# Mutating a minibinder against 6-carboxy-5,6,7,8-tetrahydropterin synthase

The target is 6-carboxy-5,6,7,8-tetrahydropterin synthase from the Terrabacteria group.

Target sequence: MYQLVVQVSFCGAHFLRDYEGPCANLHGHNYRVEARVSGSQLDGSGMLVDFKRVKQLLEDIVCPFDHRVTNEVPPFDEMNPTAENMARFVYGRLTEAVRPLGLKVDSVGIWETEKYGAFYSPGE

Starting binder: GSAEAFAFVRENYTEKGYATFKRLYEVYARQQGIDPAAPLKDEQLKQVLEIFGIFVENDPSYRNKNQ

Structure prediction before any mutation:
Amino acid sequence: MYQLVVQVSFCGAHFLRDYEGPCANLHGHNYRVEARVSGSQLDGSGMLVDFKRVKQLLEDIVCPFDHRVTNEVPPFDEMNPTAENMARFVYGRLTEAVRPLGLKVDSVGIWETEKYGAFYSPGE
Amino acid sequence: GSAEAFAFVRENYTEKGYATFKRLYEVYARQQGIDPAAPLKDEQLKQVLEIFGIFVENDPSYRNKNQ
Repeated sequence: MYQLVVQVSFCGAHFLRDYEGPCANLHGHNYRVEARVSGSQLDGSGMLVDFKRVKQLLEDIVCPFDHRVTNEVPPFDEMNPTAENMARFVYGRLTEAVRPLGLKVDSVGIWETEKYGAFYSPGE
Repeated sequence: GSAEAFAFVRENYTEKGYATFKRLYEVYARQQGIDPAAPLKDEQLKQVLEIFGIFVENDPSYRNKNQ
């Protein structure tokens, strides 16, 4: 079993609905996104998959959020754009994207700052 | 003030930069229950400028008139 780690970045702004703290007001983040992808079969070059391919898939998934007010981008027009909800959303999209490659997404993390991140992986 | 901030952004950033600042300002004002045409308080304006700064930091092409 091999696992690759791929990271991408984007920035955006958001506010939290139905929340009374300071973070309820519109504010910005430099987001770092981390995906862990696994499989057992190496190709003829000894790679599970080219890192650039996974990176591109991840970039395509987060591109709609980049330089945007996240609350205006579906599905976050209907749910709070928390790191937890974003991690789960990206996880689902990347899982669909890597399925044709025979790969499994183990987790996705969304870091709002250097210190605060939320990870999603399915419970089993 | 707000008028000075809009004038500064118009002078020093691209049309994309100015449009982005205007959008952030309007979203902030509406979320606070303030008419977007009205000036924000200095502390509120600081919040909008901080967000704008993050966007500019991550895409220098927003700013091309003074460089």

Every structure and outcome here comes from computational prediction, and none has been checked by experiment.

## Round 1: L24Y, E57L and Y62N

Binder L24, in helix 2, grazes target L26 and V69. E57, in helix 3, has no lasting contact, and loop residue Y62 rests against target H67. What happens when they become tyrosine, leucine and asparagine?

Predicted binding is far weaker, so the starting design remains the baseline. The variant cannot be placed reliably on the target. Tyrosine may be too bulky at 24, but the three mutations cannot be separated.

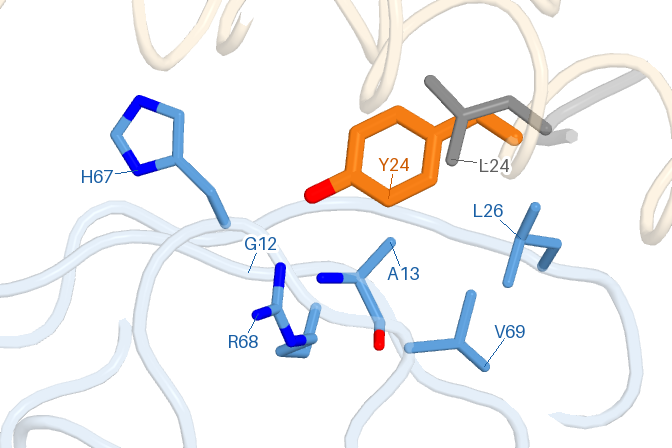
L24Y near target L26 and V69, with the old side chain gray, the new one orange and target residues blue. Throughout, dashed lines are the polar contacts of just the one model drawn; some don't hold up in repeat predictions, and the text doesn't count them.

## Round 2: I51S, I54K, N58H and Y62Q

In binder helix 3, I51 lies against target L26, H27 and G28, and I54 against C11 and G28. N58 touches target C11 and hydrogen-bonds to N30, while Y62 meets H67. Can polar replacements serve here?

The set is predicted to diminish binding greatly and yields no trustworthy arrangement. Losing both isoleucines plausibly strips away the nonpolar surface that covers the target's strands.

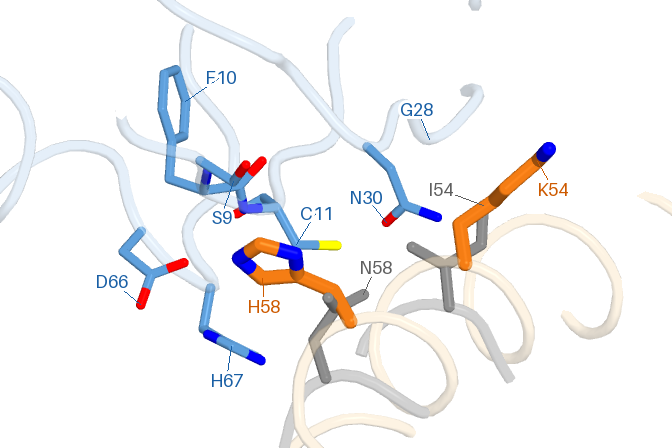
N58H and I54K near target C11, G28 and N30.

## Round 3: R23Q, L24M and Q32S

In binder helix 2, R23 forms a salt bridge with target E72, L24 brushes L26 and V69, and Q32 hydrogen-bonds to N25. How do glutamine, methionine and serine compare?

Predicted binding is weaker. M24 settles against target V69, but Q23 offers E72 only a hydrogen bond, and S32 hardly reaches N25. The added packing may not repay the lost polar interactions.

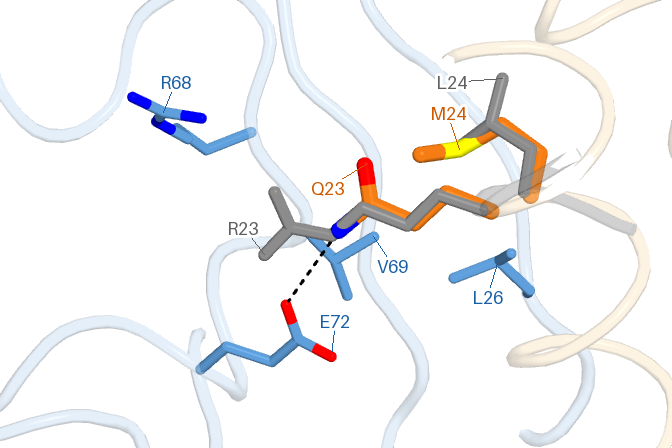
R23Q and L24M near target V69 and E72.

## Round 4: Q32T and Y62T

Binder Q32 hydrogen-bonds to target N25, and Y62 leans on H67. What do two threonines do?

Predicted binding is essentially unchanged, and the baseline stays. T32 rests against target N25, binder Q31 picks up a hydrogen bond to it, and T62 loses steady contact. Neither original side chain seems indispensable.

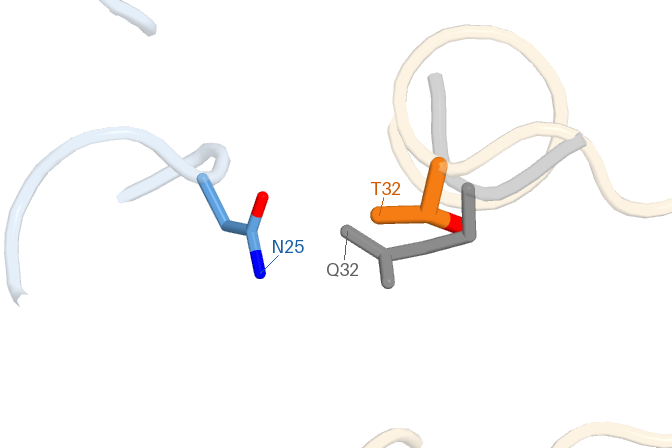
Q32T beside target N25.

## Round 5: Y28F and Q31L

In binder helix 2, Y28 sits against target L26. Q31 touches target F15 and hydrogen-bonds to the backbone of A24 and L26. Does this loop prefer greasier partners?

The pair makes little difference to predicted binding and is not kept. F28 still meets target L26, and L31 contacts F15 and L26. Nonpolar packing may roughly offset the lost hydrogen bonds.

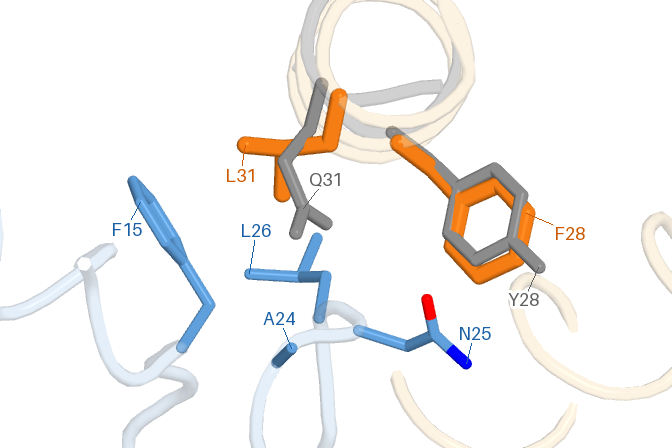
Q31L and Y28F near target F15, A24 and L26.

## Round 6: E57N and N58F

Binder E57 has no regular partner, while N58 touches target C11 and hydrogen-bonds to N30. What follows from an amide at 57 and an aromatic ring at 58?

These mutations are predicted to diminish binding. N57 remains unengaged, and F58 spreads over target S9, F10, C11 and H67. The N30 hydrogen bond disappears, however, as does the packing of binder I54 on C11 and of D59 on H67. The ring may gain its contacts at its neighbors' expense.

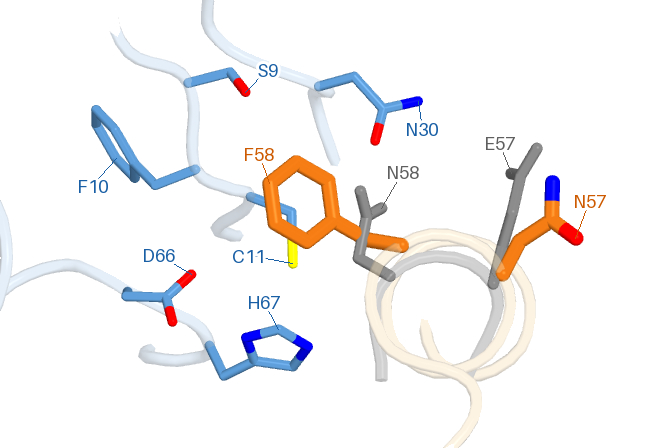
N58F and E57N near target S9, F10, C11 and N30.

## Round 7: R23E and N58S

Binder R23 pairs with target E72, and N58 engages C11 and N30. How does the interface take a reversed charge and a shorter polar side chain?

Predicted binding comes out weaker. E23 finds a salt bridge with target R68 but sits near the like charge of E72. S58 keeps C11 and hydrogen-bonds to H67 in place of N30, while binder I54 slips off C11. Repulsion and looser packing could both contribute.

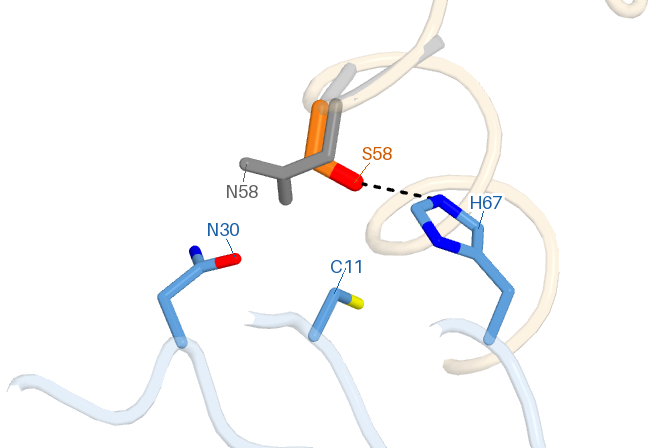
N58S near target C11, N30 and H67.

## Round 8: R23Y, F55R, E57M and Y62Q

Binder F55, in helix 3, covers target C11, G12, A13 and H67, and also makes a backbone hydrogen bond with H67. R23 pairs with target E72, Y62 touches H67, and E57 is free. What comes of replacing all four?

A large drop in binding is predicted, with no dependable placement on the target. Putting a charge into the snug site of F55 is a likely cause, though the salt bridge is sacrificed too.

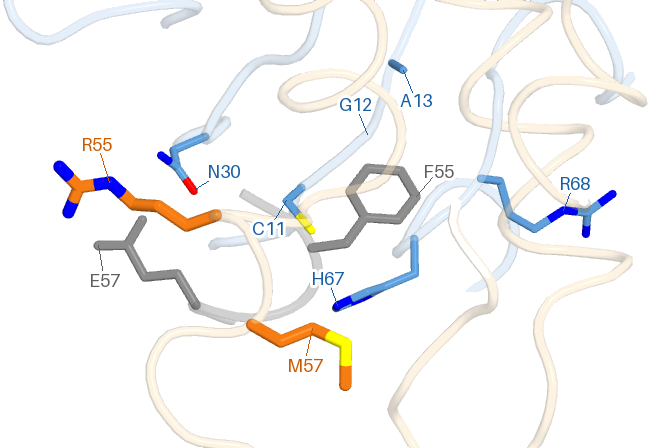
F55R and E57M, laid onto the earlier design's pose, near target C11, G12, A13 and H67.

## Round 9: T20S and Y28N

In binder helix 2, T20 makes no consistent contact and Y28 lies against target L26. What if both shrink?

Predicted binding is stronger, and this variant becomes the baseline. S20 stays unengaged, N28 only skims target L26, and target A13 now meets binder I51 instead of F55. The helices may seat slightly differently, but the contacts do not clearly explain the gain.

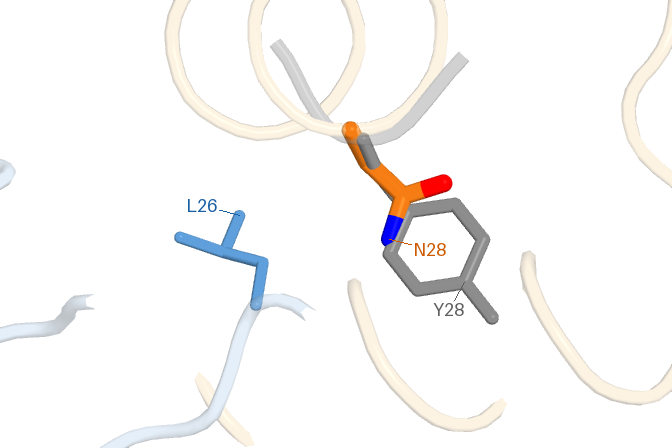
Y28N beside target L26.

## Round 10: I51L and N58Q

Binder I51 now contacts target A13, L26 and H27, and N58 still engages C11 and N30. How much do two conservative substitutions matter?

They are predicted to diminish binding sharply. L51 keeps the same partners. Q58 touches target C11 and N30 without the hydrogen bond, and binder I54 again loses C11. Asparagine's exact length may matter, although leucine's different branching could share the cost.

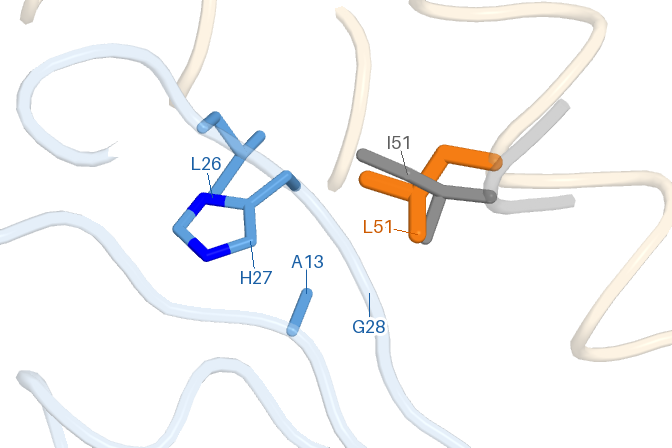
I51L near target A13, L26 and H27.

## Round 11: T14S, E15P and Q31R

Binder T14, in a loop, and E15, at the start of helix 2, have no stable target contacts. Q31 touches target F15 and hydrogen-bonds to the A24 backbone. What do serine, proline and arginine bring?

The trio is predicted to boost binding and enters the baseline. R31 keeps those contacts and adds a hydrogen bond to the target L16 backbone, while binder N28 closes on L26. Arginine's long reach and multiple donors probably suit the loop's carbonyls. S14 and P15 remain off the interface, though proline could help by steadying the start of the helix.

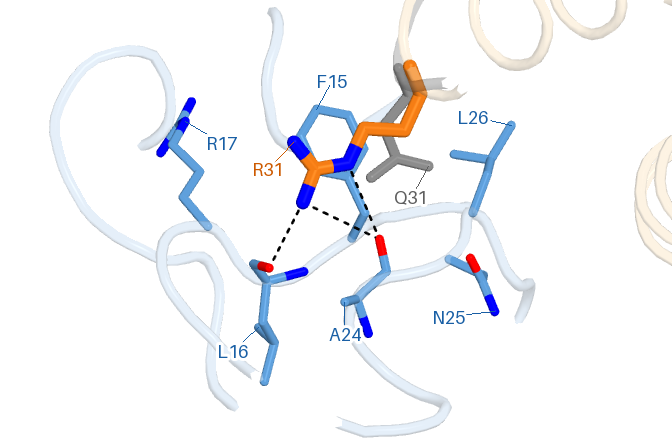
Q31R near target F15, L16 and A24.

## Round 12: Q47N and Y62F

Binder Q47, in helix 3, lightly touches target N25 and L26, and Y62 rests on H67. What is the effect of trimming a methylene from one and a hydroxyl from the other?

The prediction is weaker binding. F62 retains target H67, N47 grazes only L26, and binder N28 loses its packing on L26. Since threonine was tolerated at 62, looser contact around L26 is a plausible but unproven explanation.

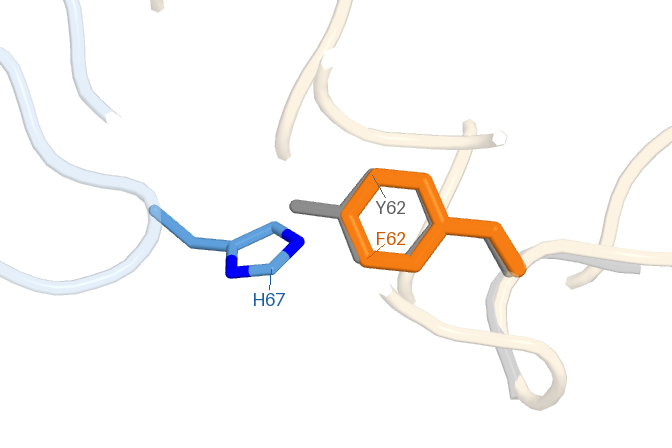
Y62F beside target H67.

## Round 13: L24Q and I51E

Binder L24 skims target A13, L26 and V69, while I51 sits against A13, L26 and H27. How do an amide and an acid fare here?

Predicted binding is much weaker, and the complex has no reliable geometry. Burying glutamate against alanine and leucine would probably be costly, and Q24 removes further nonpolar surface.

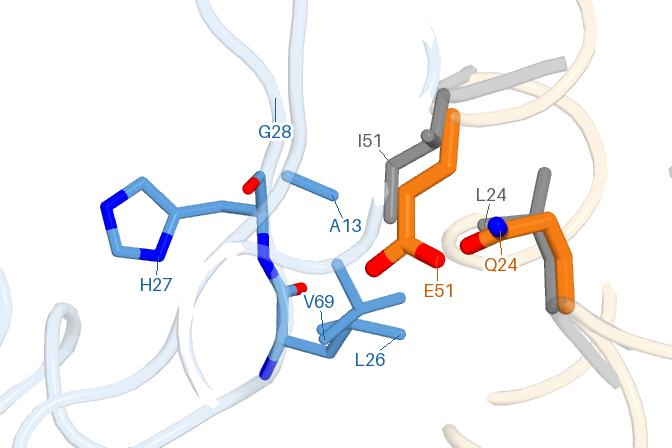
I51E and L24Q, laid onto the earlier design's pose, near target A13, L26 and H27.

## Round 14: F55T and D59H

Binder F55 covers target C11, G12 and H67, and D59, in the following loop, also touches H67. Can threonine and histidine fill these roles?

Binding is predicted to fall steeply, and the binder's placement becomes uncertain. Threonine likely cannot cover the surface left open by the target's glycine as a ring does, although H59 may also interfere.

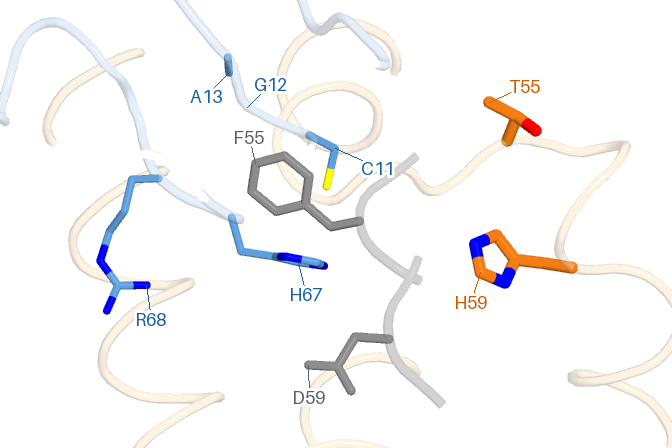
F55T and D59H, laid onto the earlier design's pose, near target C11, G12 and H67.

## Round 15: R10K, E11K and K22L

Binder R10 and E11, in helix 1, and K22, in helix 2, all lack persistent target contacts. Does changing them register?

Predicted binding holds about level, so the baseline stands. The replacements do not engage the target either, which probably explains the indifference.

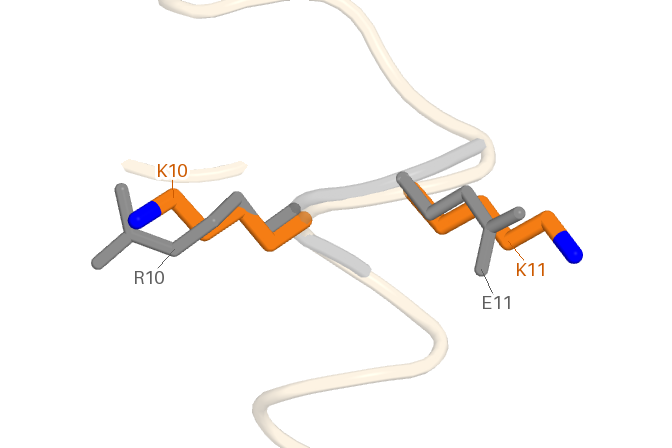
R10K and E11K, with no target residue close enough to be drawn.

## Round 16: R31Q and Q32F

Binder R31 touches target F15 and hydrogen-bonds to the L16 and A24 backbone, while Q32 just brushes N25. What happens with glutamine restored and a ring beside it?

This combination is predicted to diminish binding. Q31 touches target F15 and N25 and bonds to the backbone of A24 and L26, but no longer L16. F32 lies against N25, binder V27 gains F15, and N28 loses its packing on L26. The result fits a preference for arginine at 31, though F32 may contribute.

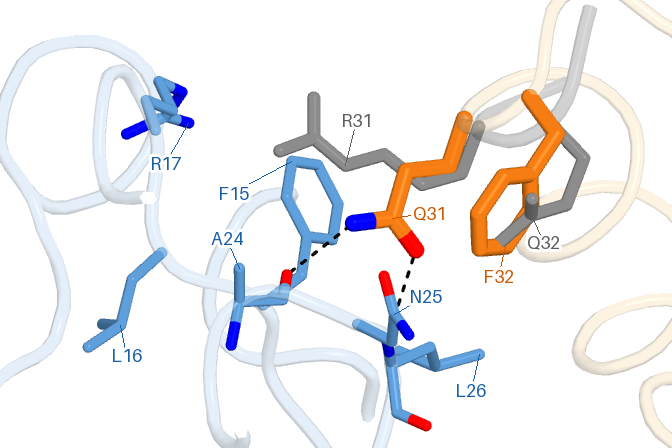
R31Q and Q32F near target F15, L16, A24 and N25.

## Round 17: Q32N, K46A, N64D and K65P

Binder Q32 grazes target N25. K46, in helix 3, and N64 and K65, in the tail, have no steady partners. What do these four peripheral mutations do?

Predicted binding is stronger, and all four are kept. None of the new residues contacts the target consistently, so the contacts leave the gain unexplained. A stiffer tail or a more negative net charge might play a part.

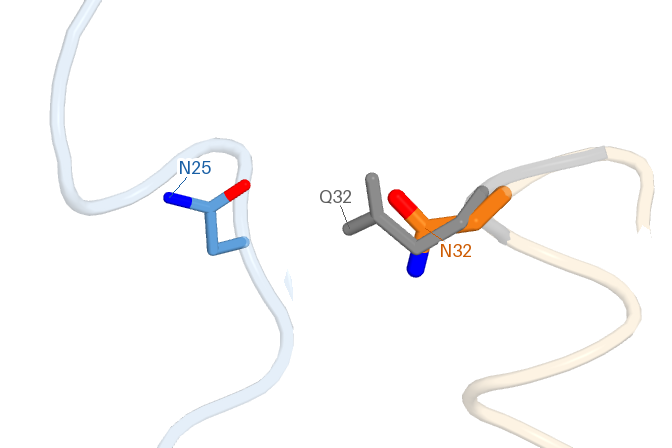
Q32N beside target N25.

## What this target wants from a binder

The best design comes from round 17 and carries the mutations of rounds 9, 11 and 17. Its interface is modelled with confidence, and its predicted binding is far stronger than that of the starting design.

Final binder: GSAEAFAFVRENYSPKGYASFKRLYEVNARRNGIDPAAPLKDEQLAQVLEIFGIFVENDPSYRDPNQ

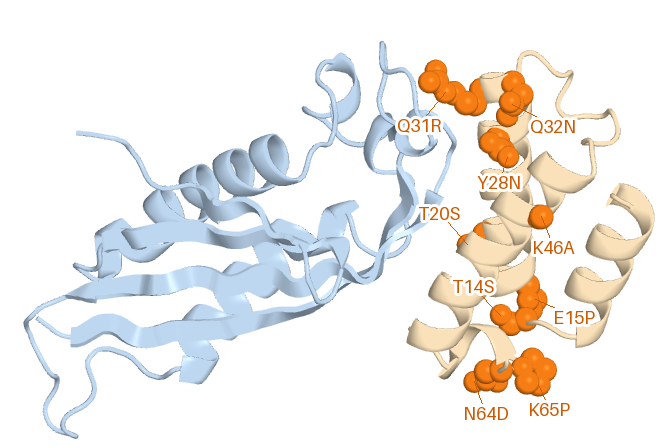
The whole final complex, with the target pale blue, the binder pale orange and side chains that differ from the start as orange spheres.

Because mutations always came in groups, each preference is an inference. The predictions favor a nonpolar core on binder helix 3: I51 against target A13, L26 and H27, I54 against C11 and G28, and the F55 ring over C11, G12 and H67. Beside it they favor asparagine at 58, which hydrogen-bonds to target N30. Every variant that replaced it fared worse.

On helix 2, they favor a positive charge at 23 facing target E72, nonpolar V27 against L26 and V69, and arginine at 31 reaching the L16 and A24 backbone. The smaller N28 suffices beside target L26. Binder D59 and Y62 flank target H67, although 62 appears more forgiving, as does 32.

The predictions argue against polar or charged replacements in the core, an acid near target E72, and extra bulk at 58, where broader contact came with the loss of neighboring interactions.